The surface this antibody Fv covers on a peroxiredoxin from Saccharibacter is made of helices and their adjoining loops. Alanine, leucine and cysteine give it a nonpolar patch, and around that patch lie acidic, amide and hydroxyl side chains.

Target sequence: MSVLMYDVGITLSDCSWERHHHAFTLACSFLALNRSVLIFAGGRSVLTLSEKMEGLDGALSDDLLKARQIPSLRELRDAIISLGGAFMACETGMKMAGLSSDDLMAGIRVRGMVSFLTEVGSHPIMTL

Starting design: VH: QVQLKESGPGLVAPSQSLSITCTVSGFSFAIHNIHWVRQPPGKGLEWLGMMYTSGSTNYNSALKSRLSISKDNSKSQVFLKMNSLQTDDTAMYYCASSFIFLPYLMHYWGQGTSVTVSS VL: DIVMTQSPSSLAMSVGQKVTMNCKSSQSLLNSATQKNYLAWYQQKPGQSPKLLIYFASKRKSGVPDRFIGSGSGTDFTLTISSVEAEDLADYFCQQHLSSLVTFGGGTKVEIK

Predicted structure:
């Protein structure tokens, strides 16, 4: 059985809230153009795939987000899933962040970079 | 989880105004537009209009003189007002949301609220 | 306004049979920039609100069974249920999502014998 290949791969490797906000907006935009997207959360980026989504650098408060009508990172993550995007958590990143699979939201695969590359194939990959 | 729920008057006399509230939960108005759609008994769907996240509105050309849509971000509510009701305005009224990334695709729908226009 | 026309208005099929319904638009739904056809299909079961099934003419919404197949381009579109099930009893509506003046087709009622 051939592996389904995503049209675009996005990799991230830190826990910057603002970088993820931009990257998740980009992923939503690809999906809105009917381009399939796989996001590989490397390093402490895996924190964005946890249920708690805590420990991100530079996160804006919920009050500020509401006041300025800025979507939360959780809202963008949920939108990606709703539009058919996929996430993959880095095995090494889980260790670096001190997370176990139980900390992740349901359905997230914990894999290595080779799995990510295999599922994107020769299609574009963006490192953010 | 995303939910939309309409609430309205149920029964309205002819020539009066209709006011329906759509209460949303599980998302903010930051990435969701709100649409209003109605369905007369046994008939098809008729789009009434929408509100973009900016607050700008767009209305069905045939009905725009009778419609207004407004929102209250603090209460997570969007309001539909329709003036000069007649019996053929009897319908199920739905609110639905679209992502700003695909603004005319109604991804989530409320359960609807029934409005009967009768003496 | 883009006029959407559906056919047939109703049909009845036995469980396991193939269901085909058509939708025509008065203008092409192809967006020249994205090269995608902006046609959606909604399912409305009795007593329920509409649910999105398909968009971009052929892309199933997450969770929609593989038996629902959207096809077509330009002005002519088809929804196929490859092997209909009892739970597929519903009205089906097409809708163009290209123009800011949203329009729906008149619907196709699918009954299961």
């Amino acid at each position: 059985m051939s592996v389904l290949m995503y049209d675009v791969g996005i990799t991230l490797s830190d826990c910057s809230w603002e970088r993820h906000h931009h990257a998740f907006t980009l992923a939503c935009s690809f999906l809105a153009l009917n381009r399939s997207v796989l996001i590989f959360a490397g390093g402490r980026s895996v924190l964005t795939l946890s249920e708690k989504m805590e420990g991100l650098d530079g996160a804006l408060s919920d009050d500020l987000l509401k006041a300025r009508q800025i979507p939360s990172l959780r809202e963008l993550r949920d939108a990606i899933i709703s539009l058919g995007g996929a996430f993959m958590a880095c095995e090494t990143g889980m260790k670096m962040a001190g997370l176990s699979s139980d900390d992740l939201m349901a359905g997230i695969r914990v894999r290595g970079m080779v799995s990510f590359l295999t599922e994107v194939g020769s299609h574009p990959i963006m490192t953010l | 989880q995303v939910q939309l729920k309409e609430s309205g008057p149920g029964l309205v006399a002819p020539s009066q105004s209709l006011s329906i509230t759509c209460t949303v939960s599980g998302f903010s108005f930051a990435i969701h537009n709100i649409h209003w759609v109605r369905q007369p008994p046994g008939k098809g769907l008729e789009w009434l209009g929408m509100m973009y996240t900016s607050g700008s509105t767009n209305y069905n050309s045939a009905l725009k003189s009778r419609l207004s849509i407004s929102k209250d971000n603090s209460k997570s509510q969007v309001f539909l007002k329709m003036n000069s009701l007649q019996t053929d305005d009897t319908a199920m009224y739905y609110c639905a949301s679209s992502f700003i990334f695909l603004p005319y695709l109604m991804h989530y729908w409320g359960q609807g609220t029934s409005v009967t226009v009768s003496s | 306004d883009i006029v959407m026309t559906q056919s047939p208005s109703s049909l009845a099929m036995s469980v396991g049979q193939k269901v085909t319904m058509n939708c025509k638009s008065s203008q092409s739904l192809l967006n020249s920039a994205t090269q995608k056809n902006y046609l959606a299909w909604y399912q409305q079961k009795p007593g329920q609100s509409p649910k999105l099934l398909i968009y971009f003419a052929s892309k199933r919404k997450s969770g929609v069974p593989d038996r629902f197949i959207g096809s077509g381009s330009g002005t002519d579109f088809t929804l196929t249920i490859s092997s209909v099930e009892a739970e597929d009893l519903a009205d089906y509506f097409c809708q163009q999502h290209l123009s800011s003046l949203v329009t729906f087709g008149g619907g196709t009622k699918v009954e299961i014998k």

Every structure described here is predicted, and every effect on binding is computed from those structures rather than measured. Binder residues are marked VH or VL and numbered sequentially along each chain, not by an antibody convention.

At the start, CDR-H1 lies against target I70, P71 and E75. CDR-H3 covers target C28, A32, A79, S82 and L83, while the VL loops gather around target N34.

In the first round, predicted affinity following VH F29->L turns out about unchanged. The CDR-H1 phenylalanine has no lasting contact with the target, and leucine only grazes target Q69. VH A30 now meets target Q69 and VH F101 meets target L76, but without evident benefit. The starting design stays.

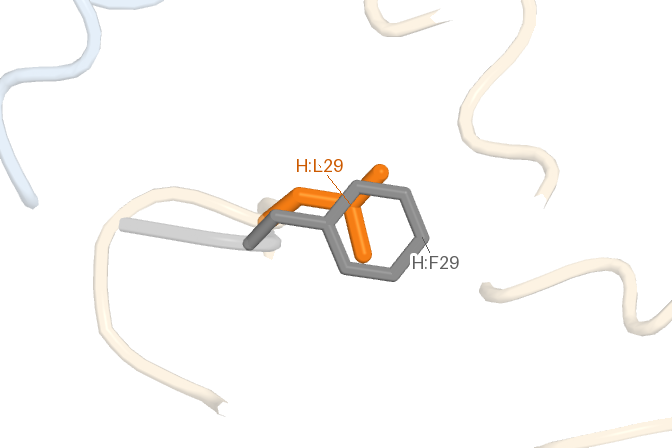
VH F29->L is shown with the old side chain gray and the new one orange; target residues, blue in these close-ups, are too distant to be drawn here. Only one of the repeated predictions is pictured each time, with dashes for its possible hydrogen bonds; the text follows the consensus of the predictions, so the two can differ.

VL K59->F renders the binder less sticky toward the target in the model. This CDR-L2 lysine donates a hydrogen bond to target N34, whereas phenylalanine can only rest against it. Nonpolar contact seems a poor exchange for a hydrogen bond at this polar loop, and the lysine is retained.

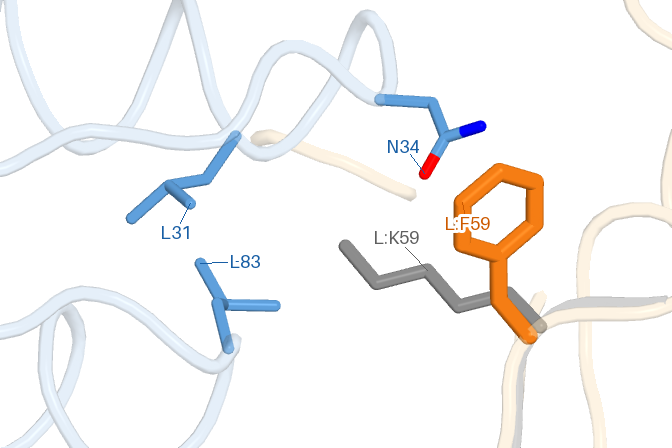
VL K59->F is shown with target L31, N34 and L83.

Per the model, VH A30->N probably does little to alter affinity. Asparagine keeps alanine's contacts with target I70 and P71, reaches Q69 and hydrogen-bonds to the I70 backbone. VH I31 and VH F101 also pick up target L76. The cost of stripping water from an amide may cancel these gains, and the substitution is not kept.

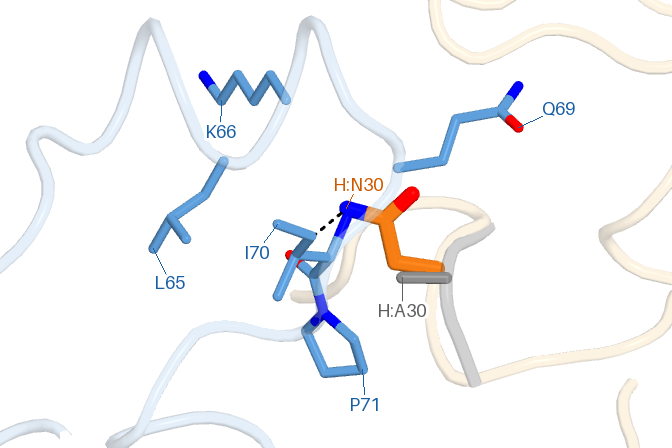
VH A30->N is shown with target L65, K66, Q69, I70 and P71.

The VH H107->Y variant's engagement with the target is predicted to intensify. Like histidine, this CDR-H3 tyrosine hydrogen-bonds to the backbone of target S82, but it also lies against that residue. Contacts appear between VH A30 and target Q69, and from VH I31 and VH F101 to target L76. These have already arisen without benefit, so the larger ring's packing is the likelier explanation. The substitution is carried forward.

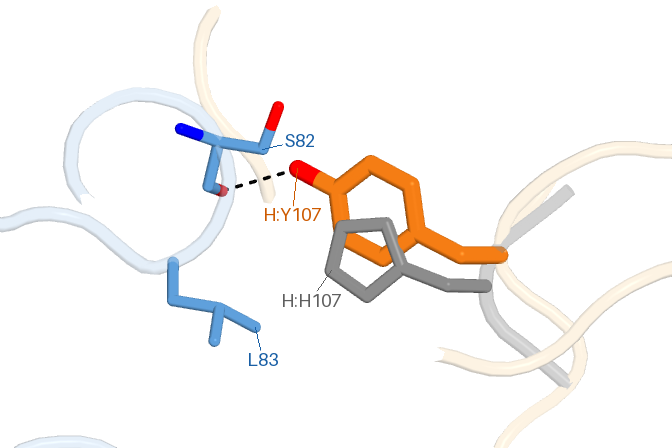
VH H107->Y is shown with target S82 and L83.

With VH F27->H + VH F99->Y installed, the design is expected to prove a superior binder. Where phenylalanine only brushes target E75, VH H27 settles against it and hydrogen-bonds to target D78. VH Y99 preserves the ring's contacts with target A79, S82 and L83 and adds a hydrogen bond to S82. Each substitution offers a polar group to a polar neighbour while remaining aromatic, but their contributions cannot be separated. Both are kept.

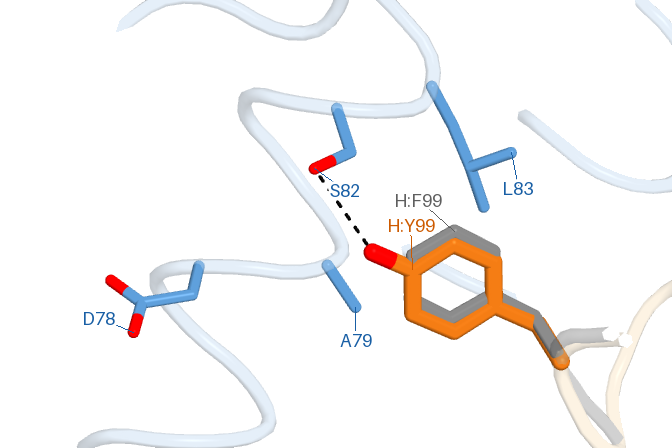
VH F99->Y is shown with target D78, A79, S82 and L83.

If VL S100->G goes ahead, the best design so far is predicted to be roughly matched as a binder. Neither serine nor glycine makes a persistent target contact from this CDR-L3 position, which probably explains the indifference. Serine remains.

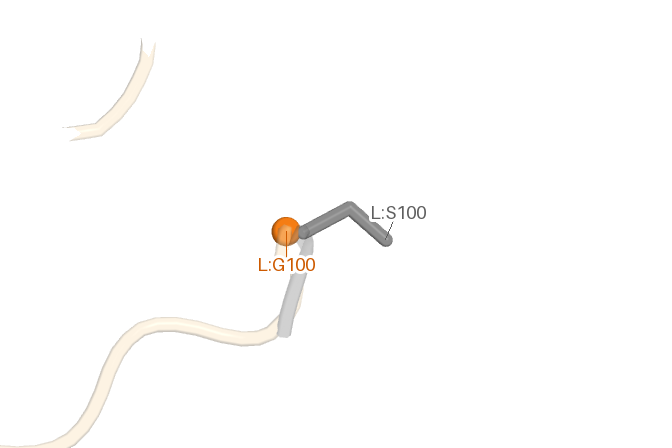
VL S100->G is shown, with no target residue near enough to draw.

Computed affinity after VH Y107->F comes out about the same. Removing the hydroxyl removes the hydrogen bond to the target S82 backbone, but the ring stays against S82 and also meets L83, while VL F56 gains contact with target A32. Either the added packing compensates or the ring matters more than the bond. Tyrosine stays in place.

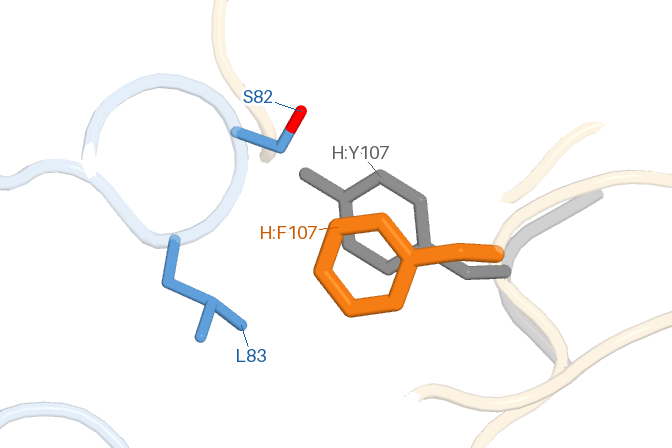
VH Y107->F is shown with target S82 and L83.

Tried again on the best design so far, VH F29->L makes the modelled binder far stickier toward the target. As before, leucine just grazes target Q69, where phenylalanine has no stable contact. This time, however, the framework residue VH N73 also comes to rest against Q69. So small a change in contacts does not fully explain so large a gain. Leucine may let CDR-H1 and the nearby framework settle differently now that VH H27, Y99 and Y107 are present. The substitution is kept, and it shows that a result in one sequence need not hold in another.

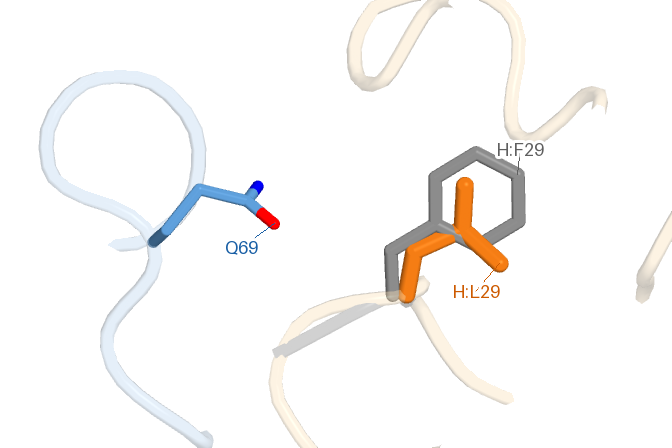
VH F29->L is shown with target Q69.

According to the model, VH H27->R probably lowers affinity sharply. Histidine lies against target E75 and D78 and hydrogen-bonds to D78. Arginine forms a salt bridge with D78 but gives up that packing. Although a positive charge looks natural beside acidic residues, the close fit of a compact ring appears to be worth more. Histidine is retained.

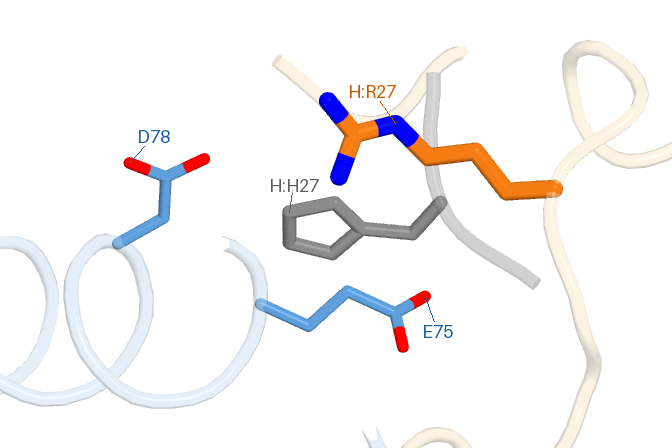
VH H27->R is shown with target E75 and D78.

The VH Y99->R variant's predicted engagement with the target fades greatly. Tyrosine covers target A79, S82 and L83 and hydrogen-bonds to S82, whereas arginine cannot be placed reliably, so its contacts are unknown. A flexible, charged side chain plausibly suits this largely nonpolar stretch of helix poorly. Tyrosine stays.

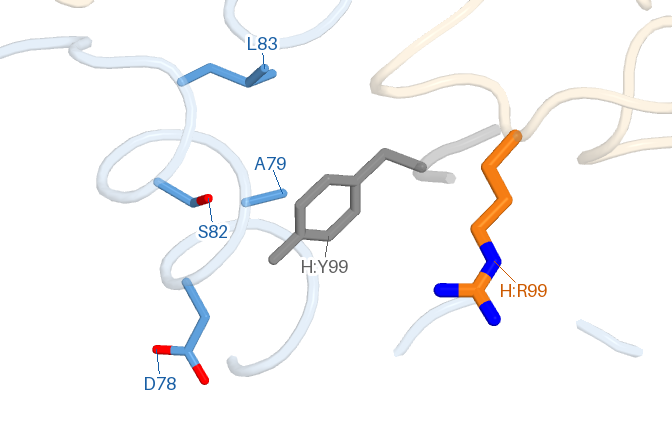
VH Y99->R is shown with target D78, A79, S82 and L83.

Carrying VH A30->W, the design is expected to be an inferior binder. Alanine fits against target Q69, I70 and P71, while tryptophan keeps Q69 and P71 but loses I70. VH N73 also parts from target Q69, and VH Y99 from target L83. The bulky indole seems to prop the surfaces apart at a site that accepted the smaller asparagine in an earlier round. Alanine remains.

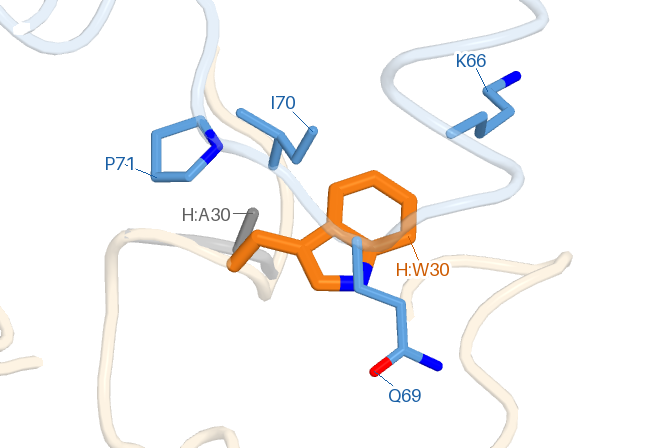
VH A30->W is shown with target K66, Q69, I70 and P71.

If VH I31->K is made, the best design so far remains by far the better binder in the prediction. Isoleucine nestles against target P71, E75 and L76, and the model finds no dependable arrangement for lysine. Burying a charge beside proline and leucine may cost more than any attraction to the glutamate returns. The substitution is dropped.

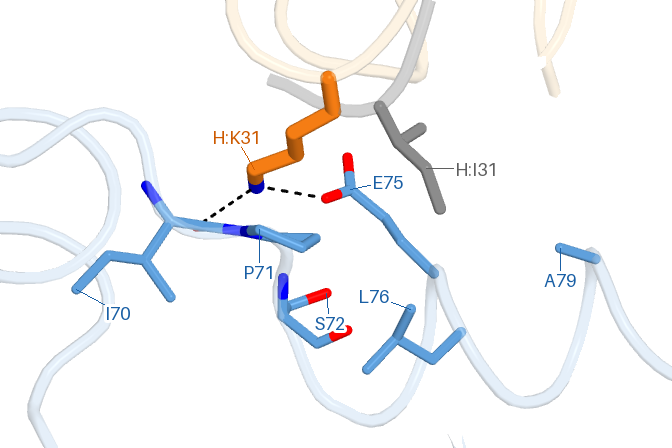
VH I31->K is shown with target I70, P71, S72, E75, L76 and A79.

Predicted affinity following VH F101->W turns out lower. Phenylalanine contacts target C28 and L76, and tryptophan extends that reach to A32 and A79. Meanwhile CDR-H1 loosens: VH H27 no longer packs against target D78, nor VH A30 against target I70, nor VH I31 against target L76. The larger ring apparently gains its contacts at the neighbouring loop's expense, so phenylalanine stays.

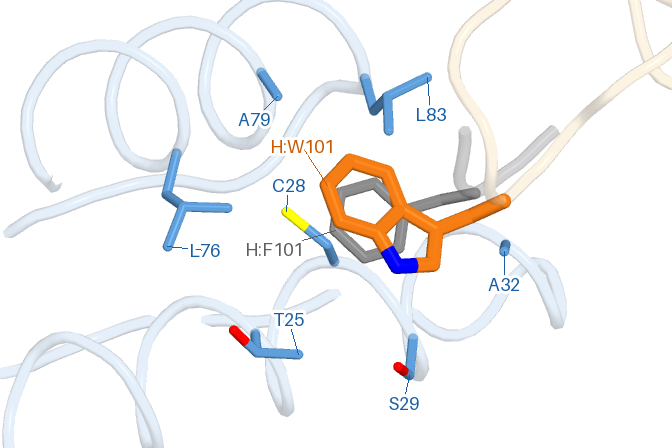
VH F101->W is shown with target T25, C28, S29, A32, L76, A79 and L83.

In the calculation, VL K36->Q renders the binder stickier toward the target. The CDR-L1 lysine merely leans on target N34, whereas glutamine keeps that contact and adds a hydrogen bond. An amide can both donate and accept, which probably makes it a better partner for asparagine from this position. The substitution is carried forward.

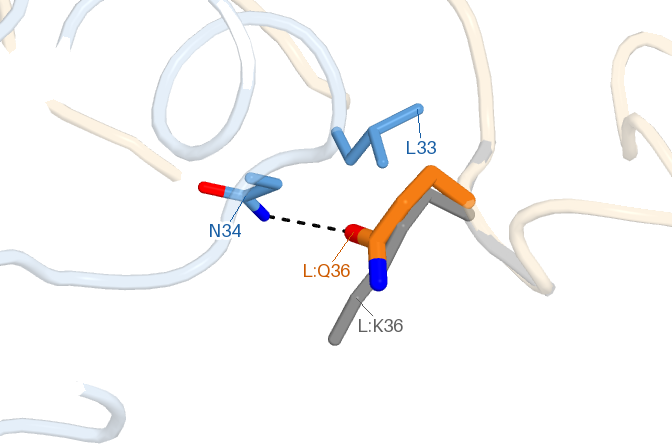
VL K36->Q is shown with target L33 and N34.

The model suggests that VH L102->G lowers affinity for the target. Leucine sits against target A32, which glycine hardly reaches. VH P103 takes up contact with A32, and VL K59 regains a hydrogen bond to target N34. However, VH Y107 loses both its packing and its hydrogen bond at target S82, and VL Y55 loses a hydrogen bond to the target L83 backbone. Replacing a space-filling side chain with flexible glycine may shift the seating of CDR-H3. Leucine is retained.

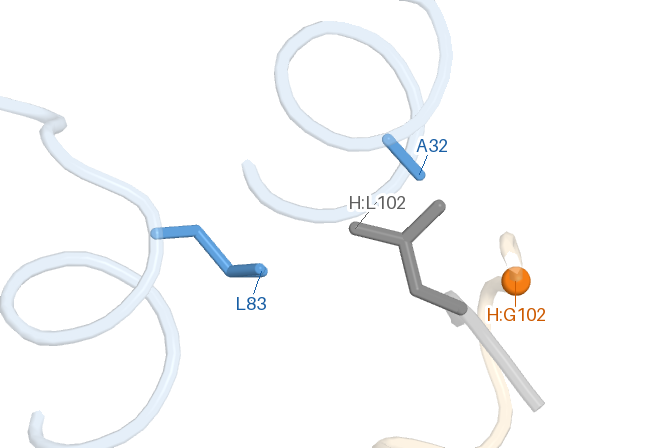
VH L102->G is shown with target A32 and L83.

The VH I31->F variant's engagement with the target is expected to fade. Phenylalanine keeps isoleucine's contacts with target P71, E75 and L76 and adds A79, and VH N73 gains a hydrogen bond to target Q69. Against this, packing is lost between VH H27 and target D78 and between VH F101 and target L76, as is the bond from VL Y55 to the target L83 backbone. Taken with the lysine result, this suggests that both size and nonpolar character matter here. Isoleucine stays.

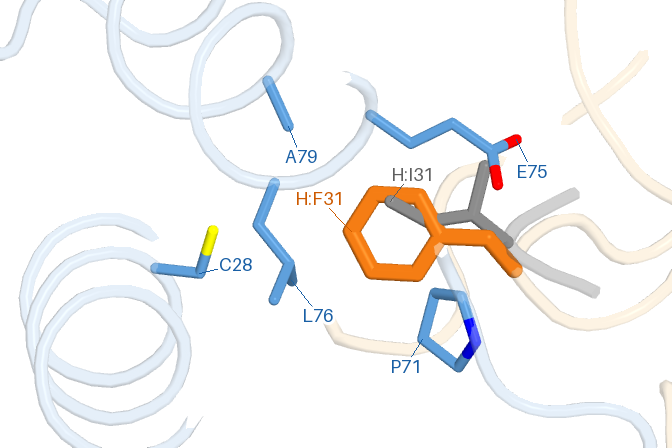
VH I31->F is shown with target C28, P71, E75, L76 and A79.

With VH F101->Y installed, the design is predicted to be a roughly equivalent binder. Both rings lie against target C28 and L76, and the hydroxyl finds no hydrogen-bonding partner on the target. The site seems to tolerate this small addition more readily than the broader indole. Phenylalanine is retained.

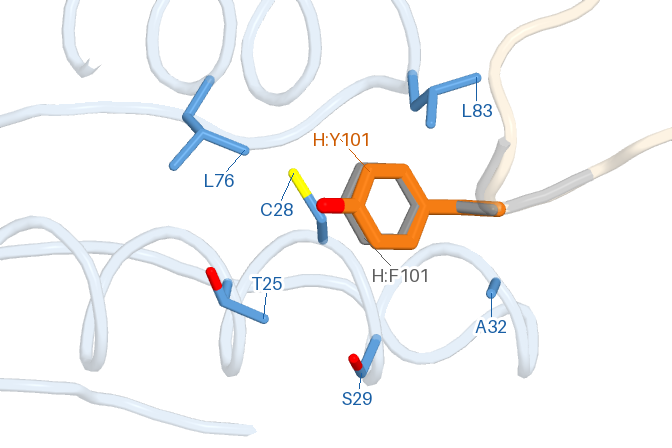
VH F101->Y is shown with target T25, C28, S29, A32, L76 and L83.

The best design overall carries VH F27->H + VH F29->L + VH F99->Y + VH H107->Y + VL K36->Q. It is predicted to bind far better than the starting design, and its interface is modelled with confidence.

Final design: VH: QVQLKESGPGLVAPSQSLSITCTVSGHSLAIHNIHWVRQPPGKGLEWLGMMYTSGSTNYNSALKSRLSISKDNSKSQVFLKMNSLQTDDTAMYYCASSYIFLPYLMYYWGQGTSVTVSS VL: DIVMTQSPSSLAMSVGQKVTMNCKSSQSLLNSATQQNYLAWYQQKPGQSPKLLIYFASKRKSGVPDRFIGSGSGTDFTLTISSVEAEDLADYFCQQHLSSLVTFGGGTKVEIK

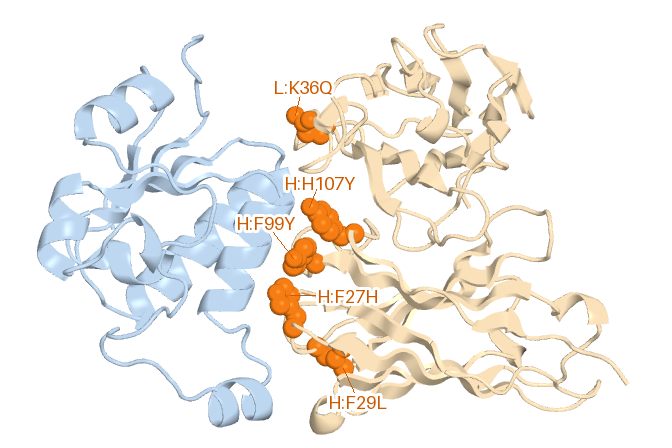
The whole final complex is shown with the target pale blue, the binder pale orange and the side chains that differ from the start as orange spheres.

On the nonpolar faces of this target's helices, the predictions favor side chains of closely matched size: isoleucine at VH 31 against target P71 and L76, phenylalanine or tyrosine at VH 101 against target C28 and L76, and leucine at VH 102 against target A32. Around target S82 and L83 they favor aromatic rings, with tyrosine at VH 99 and either tyrosine or phenylalanine at VH 107. Beside the target loop from Q69 to P71, VH 30 does best kept small, and leucine at VH 29 helps in the improved sequence though not in the starting one.

At the polar margins, the predictions favor hydrogen-bonding partners: histidine at VH 27 for target D78, glutamine at VL 36 for target N34, and lysine at VL 59, which finishes bonded to the target L83 backbone. The hydrogen bonds from VH S28 to target E75 and from VH Y108 to target S82 are present in both the starting and final designs, though neither position is varied.

The changes to avoid are long, positively charged side chains at VH 27, 31 and 99, oversized rings at VH 30, 31 and 101, glycine at VH 102 and phenylalanine at VL 59. In these models, a side chain that gains contacts of its own can still weaken binding when its neighbours lose theirs.